Mutating an antibody Fv against a MerR-type domain from Aureispira

A lysine on one of the target's helices stands out at this site, its positive charge surrounded by acidic side chains from the antibody's light chain. The target is an HTH merR-type domain-containing protein from Aureispira, possibly just one domain of it, and the binder is an Fv with a heavy chain (HC) and a light chain (LC). All structures and binding effects described here come from computation, and none is an experimental result.

Target sequence: MSTLHQLAIGLSVSEKTLHAWNKSFKLTPTLNVEGHLVYTPSEKDLLLQIHHLIKERGFTIAGAKKELKKGPLDEKKKETIQKWREIQQFLVQLKDSID

Starting Fv: VH: QVQLVQSGAEVKKPGSSVKVSCKASGGDSDIIVASWVRQAPGQGLEWMGGINTEADNINYAQKFQGRVTITADESSAYMELSSLRSEDTAVYYCATIDSDSDLFDMGYWGQGTLVTVSS VL: DIQMTQSPSTLSASVGDRVTITCRASQNIDDELAWYQQKPGKAPNLLIYKATSLQTGVPSRFSGSGSGTEFTLTISSLQPDDLATYYCQQEYRGLTFGQGTKVEVK

Modelled complex:
Amino acid sequence: MSTLHQLAIGLSVSEKTLHAWNKSFKLTPTLNVEGHLVYTPSEKDLLLQIHHLIKERGFTIAGAKKELKKGPLDEKKKETIQKWREIQQFLVQLKDSID
Amino acid sequence: QVQLVQSGAEVKKPGSSVKVSCKASGGDSDIIVASWVRQAPGQGLEWMGGINTEADNINYAQKFQGRVTITADESSAYMELSSLRSEDTAVYYCATIDSDSDLFDMGYWGQGTLVTVSS
Amino acid sequence: DIQMTQSPSTLSASVGDRVTITCRASQNIDDELAWYQQKPGKAPNLLIYKATSLQTGVPSRFSGSGSGTEFTLTISSLQPDDLATYYCQQEYRGLTFGQGTKVEVK
């Protein structure tokens, strides 16, 4: 489970962007015991795909929705996205340990 | 109803830059999404780029990448085009889209700004 | 980039004629297409969104059809106020316009 804050940092987008994507792509993250919004692993995978389509491939939100209905990204793209996510999560954990 | 008012016509020399402004007024006049479209004399419409100020998202058409800069404040949007050529002579429009929707239909348009690039 | 090709480039018609304009996308854009009307010296007006949905205030003689790669704008009975240039725009990836169709009096 990752918080909305952690994913915003990991994807280099604002929290406003993630809230907009939650609405547009009908994601329903839940509150943890500390009151922070958290995403399931499948929701994180979807957000990585959304980020790739919109920020890297230039899809509109409407186009990205249609593209996602065609099926998940291929395995090489998922592996690349996952590697970047792992680096970003390390940076978030490092920031939290310094505080 | 939102009205979009653009800055006045400009005459520029090749190699210079132009900055066109677009101000929203009337109704709820905050600009959340702004799009810039140009039209050369006798030619069709050409999308240049757009900005969503709530999502901090800016997208440029590939043809203009590196020459165009789009910015916005609460009630205004701005488009700056650098390294002007005679081919950049056109009417430049701003348009806005309702950001509450995933639709990109440009329902509100400014009056247009003629930019003439000549020696 | 997704290319949009309109046909015809120019169309001569009389008041009362049925007018049909086509737009072809270089790849499947599903229903993410809008139609705009532009009169000389004016900014464009939105007519149709999502290929078939009529914008508020647009007369019912205008209709849109199609999906995927082929789209049609139809004016069932041309009026003097409809003499303009018409543009399609895809909204799937980027925001590419067609080159336009000018409707003229015969």

Residues are numbered sequentially along each chain, without an antibody numbering scheme. The lysine is target K66, which forms salt bridges with LC D30, D31 and E32. CDR-L3 lies along the target loop from G58 to T60, CDR-H3 reaches target I61 and K65, and CDR-H2 meets target T17 and K55. Each variant is compared with the parent sequence, meaning the best design up to that point.

The first variant is LC R93W, in CDR-L3. The arginine rests against target R57, G58 and F59, which puts it close to another positive charge. Predicted affinity falls, and the mutation is dropped. The model cannot place the variant with confidence, so its contacts are unknown. A broad, rigid ring may fit this surface less well than a flexible chain, even though it removes the like-charge pairing.

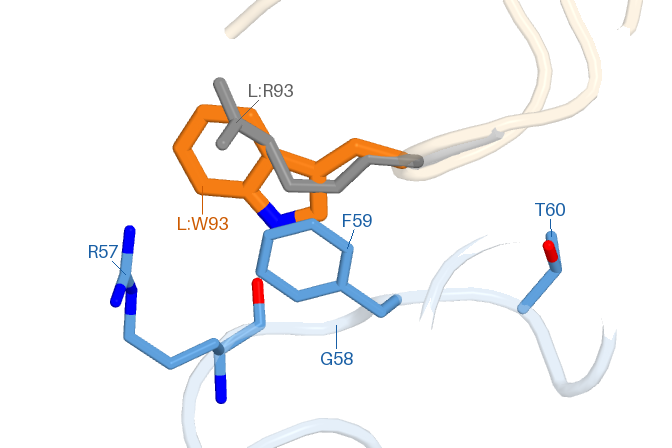
LC R93W beside target R57, G58, F59 and T60, with the old side chain in gray, the new one in orange and target residues in blue. Each close-up shows one of several predicted models, with close polar atoms joined by dashes; the text goes by what most predictions agree on, which may be fewer bonds.

HC T53S removes a methyl group from a CDR-H2 threonine that only grazes target K16. The variant is a better predicted binder and becomes the parent sequence. The serine makes a backbone hydrogen bond to K16. Losing threonine's branch next to the main chain may let the loop settle more comfortably, though the new bond need not be the cause of the gain.

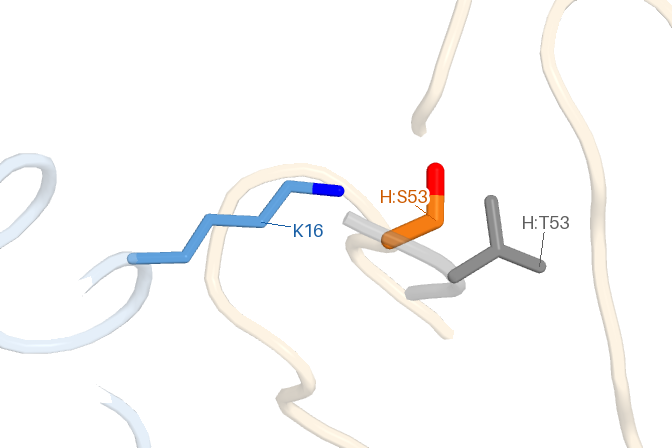
HC T53S with target K16.

In CDR-L3, LC E91Y replaces a glutamate that makes a backbone hydrogen bond to target T60. This variant underperforms in silico and is set aside. Tyrosine keeps the same bond and adds no other contact, so the contacts do not account for the decline.

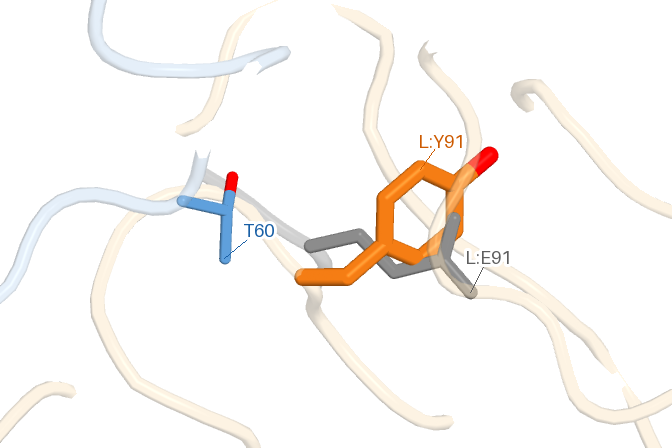
LC E91Y with target T60.

LC Y92W enlarges the neighboring aromatic residue. The tyrosine lies against target F59, G63, K66 and E67, makes backbone hydrogen bonds with T60, and also hydrogen bonds to E67. Predicted affinity is much lower, and the parent sequence stands. No reliable pose emerges for the variant. Tryptophan is bulkier and has no hydroxyl, so it probably cannot reproduce tyrosine's combination of close fit and polar bonding.

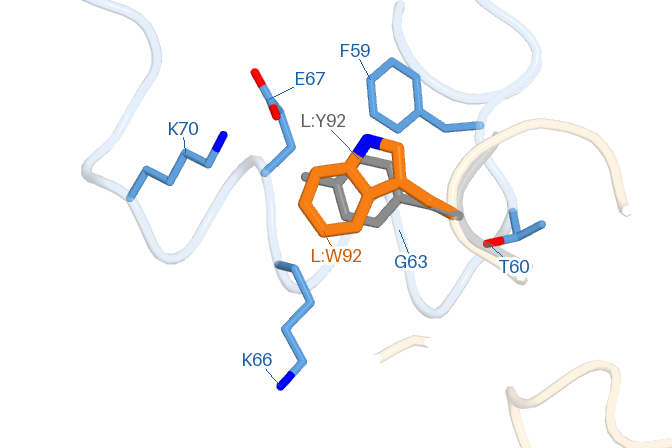
LC Y92W among target F59, T60, G63, K66, E67 and K70.

LC E32L exchanges an acid for a hydrophobic residue in CDR-L1. The glutamate touches target A62 and forms a salt bridge with target K66. Predicted affinity rises sharply, and the parent sequence now carries both HC T53S and LC E32L.

Leucine packs against both A62 and K66, and LC K50 no longer sits close to the like charge of K66. Lysine has a long hydrocarbon stem beneath its charged tip, and together with an alanine it can offer a small nonpolar patch. Leucine plausibly covers that patch without the cost of stripping water from a carboxylate, while LC D30 and D31 still pair with the charge.

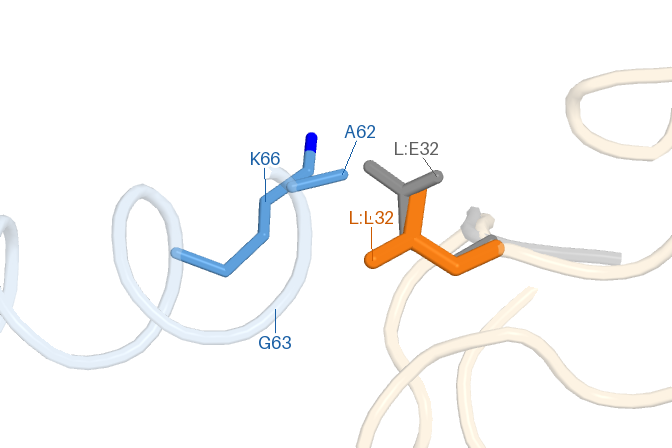
LC E32L with target A62, G63 and K66.

LC E91Y is now made on this new parent sequence, where the glutamate still has its backbone hydrogen bond to target T60. Predicted affinity is about the same, and the glutamate stays. Tyrosine retains the bond and this time also leans on target A62. That contact may offset the cost seen earlier, which suggests that a mutation's effect can depend on its neighbors.

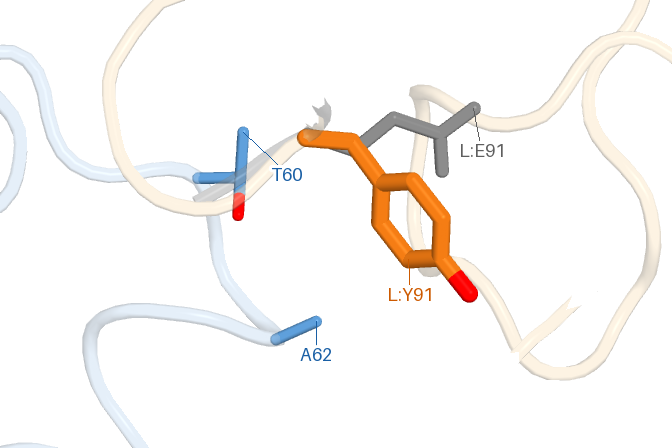
LC E91Y with target T60 and A62.

HC S101T adds a methyl group to a CDR-H3 serine with no steady hold on the target. The variant is about as likely to bind, by the model, and is not kept. Threonine makes no lasting contact either, so the extra carbon appears to have nothing to pack against.

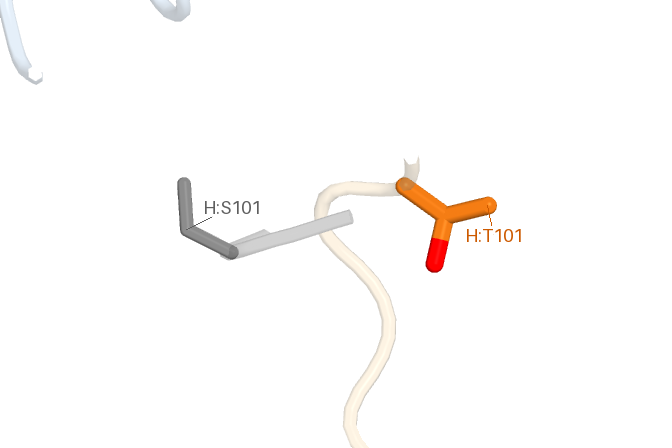
HC S101T, with the old binder overlaid on the new pose and no target residue near enough to show.

HC S99P puts a backbone-restricting proline in place of another CDR-H3 serine that lacks stable target contact. Predicted affinity hardly moves, leaving the parent sequence as it is. Proline also stays clear of the target. The bond between HC S53 and target K16 disappears at no evident cost, a hint that this bond contributes little by itself.

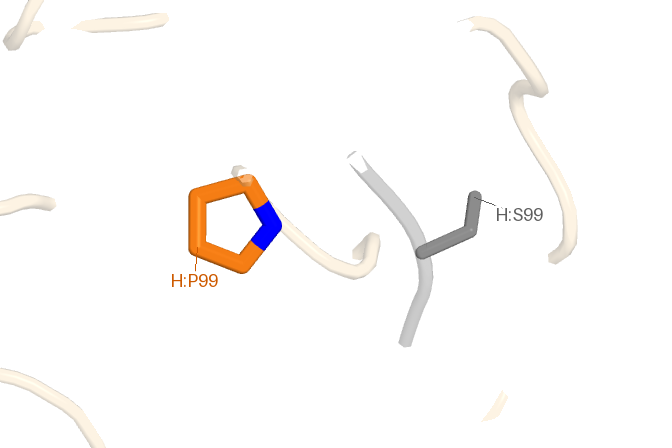
HC S99P, with the old binder superimposed on the new pose and no target residue within drawing range.

HC D102L changes a CDR-H3 aspartate that packs against target I61 and A62, shares a backbone-to-backbone hydrogen bond with A62, and forms a salt bridge with target K65. The variant is a poorer predicted binder and is discarded. Leucine merely brushes target S24, I61 and K65, and both the salt bridge and the backbone bond are gone. Unlike the leucine at LC 32, it seems to gain little packing in return for the lost charge.

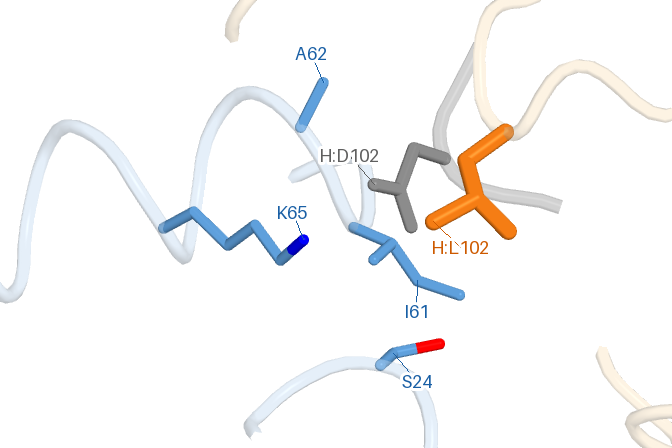
HC D102L with target S24, I61, A62 and K65.

HC N57G removes a CDR-H2 side chain that hydrogen bonded to target K55 in the starting design but only skims it in the parent sequence. The two perform alike in silico, so asparagine remains. Glycine is just as marginally in touch with K55, and the HC S53 bond to target K16 is again absent. The asparagine side chain appears to add little here.

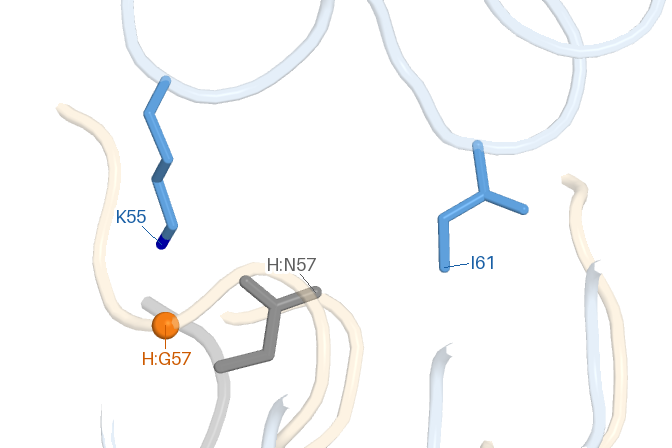
HC N57G with target K55 and I61.

HC E54D shortens an acidic CDR-H2 residue that makes glancing contact with target K16. Predicted affinity is essentially unchanged, and the mutation is not adopted. Aspartate has no steady contact, and HC S53 loses its bond to K16. The glutamate was not in a salt bridge with that lysine, so there was probably little to lose.

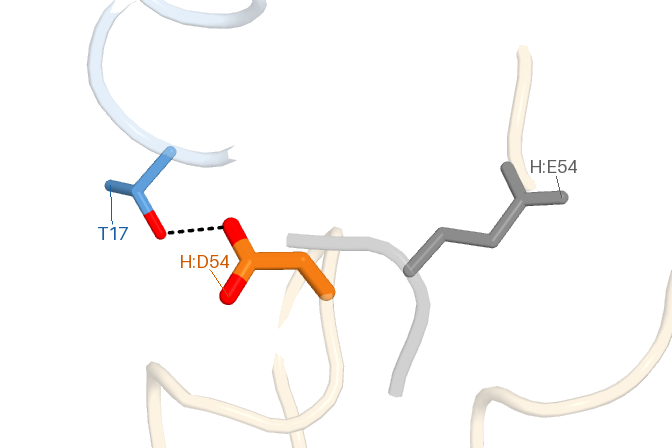
HC E54D near target T17, with the old binder overlaid on the new pose.

HC I58D places a negative charge in CDR-H2, where isoleucine just reaches target K55. The variant is neither a better nor a poorer predicted binder, and isoleucine is retained. Aspartate touches K55 equally lightly and forms no salt bridge. Opposite charges presumably need a closer, steadier approach to help.

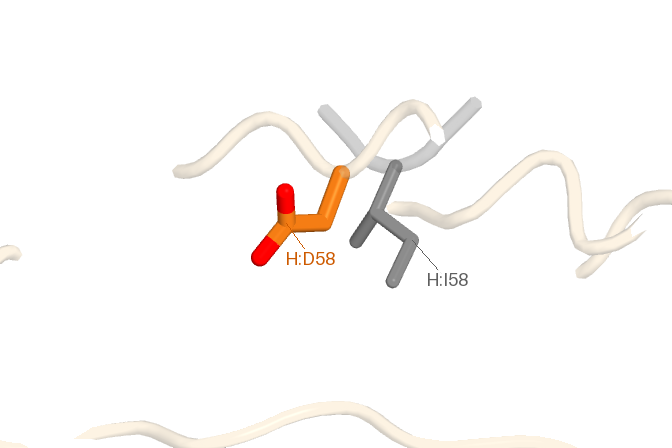
HC I58D, with no target residue close enough to be drawn.

HC D30T removes a charge from CDR-H1, at an aspartate with no consistent target contact. Predicted affinity holds level, and the parent sequence is unchanged. Threonine does not engage the target either, as expected for a position outside the interface.

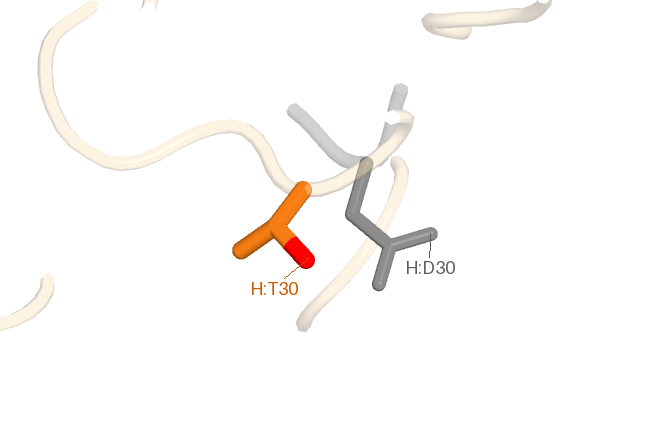
HC D30T, with no target residue near enough to appear.

HC D102M substitutes a long, flexible, uncharged side chain for the aspartate that contacts target I61, A62 and K65. Predicted affinity is lower, so aspartate stays. Methionine packs against target S24, I61 and K65 more fully than leucine did, yet it too lacks the K65 salt bridge and the A62 backbone bond. Nonpolar contact apparently does not repay those losses.

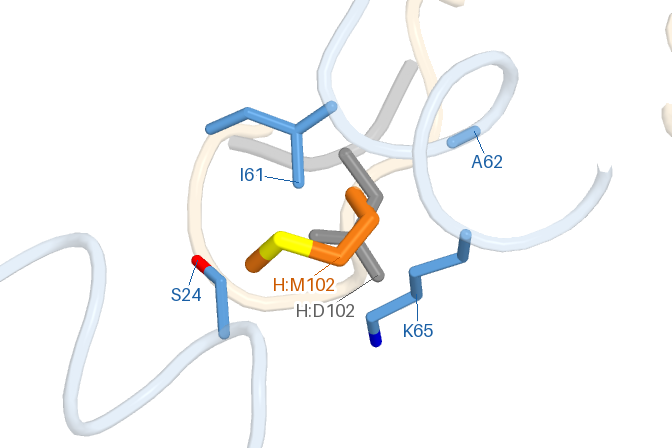
HC D102M with target S24, I61, A62 and K65.

HC S53L revisits the CDR-H2 serine that makes a backbone hydrogen bond to target K16. The variant matches the parent sequence in silico, and serine is kept. Leucine preserves the bond, so neither a hydroxyl nor small size seems necessary. Serine and leucine both lack threonine's branch at the beta carbon, which may be the feature that matters.

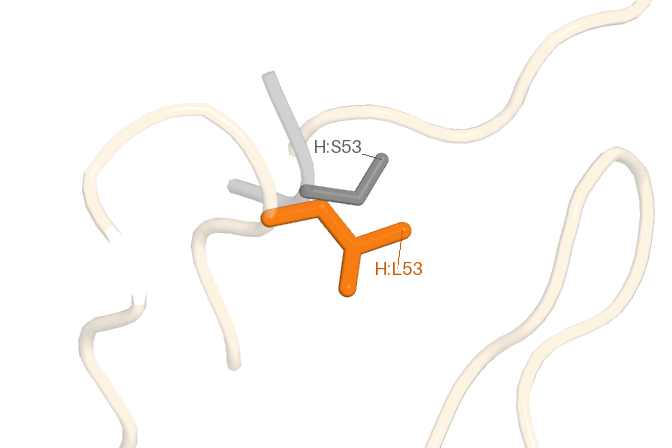
HC S53L, with no target residue within drawing range.

LC R93K keeps the positive charge of the arginine lying against target R57, G58 and F59. Predicted affinity is little different, and arginine remains. Lysine still packs on R57 and F59, with the same like-charge proximity, but gives up G58. Elsewhere, HC D100 gains a salt bridge with target K23, without net benefit. Taken with the tryptophan result, this suggests that the position suits a long, flexible side chain.

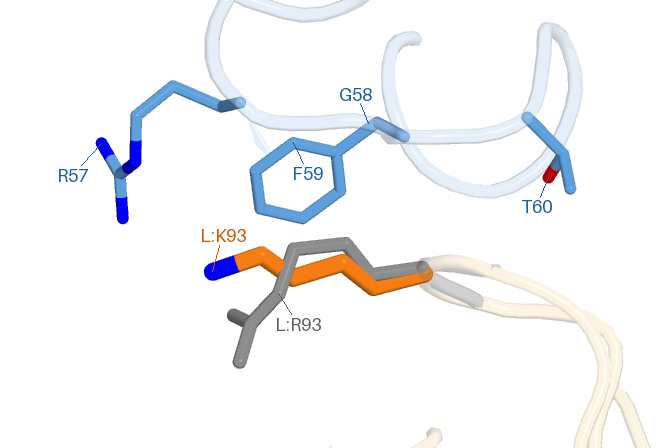
LC R93K beside target R57, G58, F59 and T60.

HC S101Q offers a longer polar side chain at a CDR-H3 serine that has no steady target contact. The variant is no more or less likely to bind, by the model, and is not carried forward. Glutamine finds no lasting partner despite its reach, and the HC S53 bond to target K16 drops out again. Position 101 appears to contribute little directly.

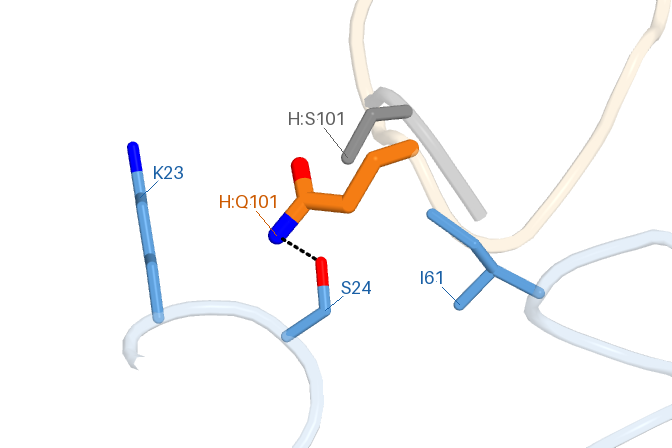
HC S101Q with target K23, S24 and I61.

HC D102Y puts an aromatic ring in place of the aspartate that packs on target I61, bonds to the A62 backbone and pairs with K65. Predicted affinity falls steeply, and the mutation is rejected. Tyrosine lies against I61 and K65 but, like leucine and methionine, loses both the salt bridge and the backbone bond. Its rigid bulk may explain the larger penalty.

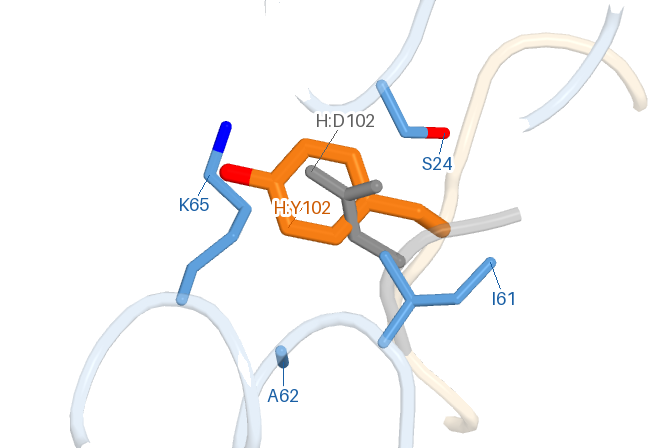
HC D102Y with target S24, I61, A62 and K65.

The best design overall carries HC T53S/LC E32L. Its predicted affinity is far higher than that of the starting Fv, with the larger step coming from LC E32L, and its modelled interface is moderately confident.

Final Fv: VH: QVQLVQSGAEVKKPGSSVKVSCKASGGDSDIIVASWVRQAPGQGLEWMGGINSEADNINYAQKFQGRVTITADESSAYMELSSLRSEDTAVYYCATIDSDSDLFDMGYWGQGTLVTVSS VL: DIQMTQSPSTLSASVGDRVTITCRASQNIDDLLAWYQQKPGKAPNLLIYKATSLQTGVPSRFSGSGSGTEFTLTISSLQPDDLATYYCQQEYRGLTFGQGTKVEVK

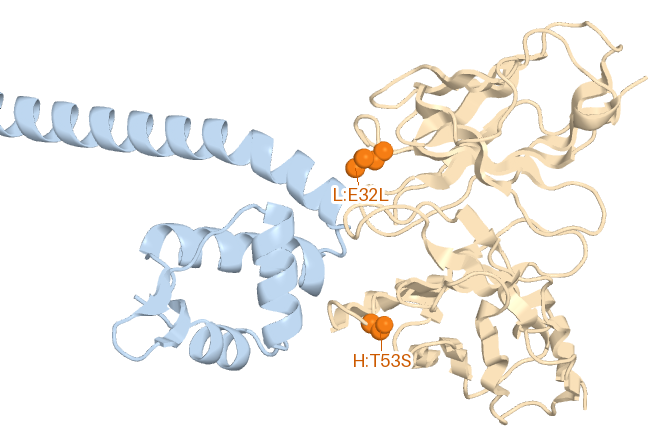
The whole final complex, with the target in pale blue, the binder in pale orange and the side chains that differ from the start as orange spheres.

The predictions favor a binder centered on the target's stretch from G58 to E67. Around target K66, they favor leucine at LC 32 to cover the lysine and neighboring A62, while the acids at LC 30 and 31, which were never varied, meet the charge. Target K65 calls for different chemistry: aspartate at HC 102, supplying a salt bridge alongside a backbone bond to A62. Along the target loop, the favored residues are tyrosine at LC 92 and a flexible arginine or lysine at LC 93, with LC 91, 92 and 94 making backbone hydrogen bonds to target T60 and G58.

Near target K16, serine or leucine at HC 53 is preferred to threonine, and HC A55 and D56 provide further hydrogen bonds to target T17 and S14. The mutations tried at HC 30, 54, 57, 58, 99 and 101 make little predicted difference, and tyrosine at LC 91 offers no advantage. The changes to avoid, by the model, are tryptophan at LC 92 or 93 and a hydrophobic or aromatic replacement for the aspartate at HC 102.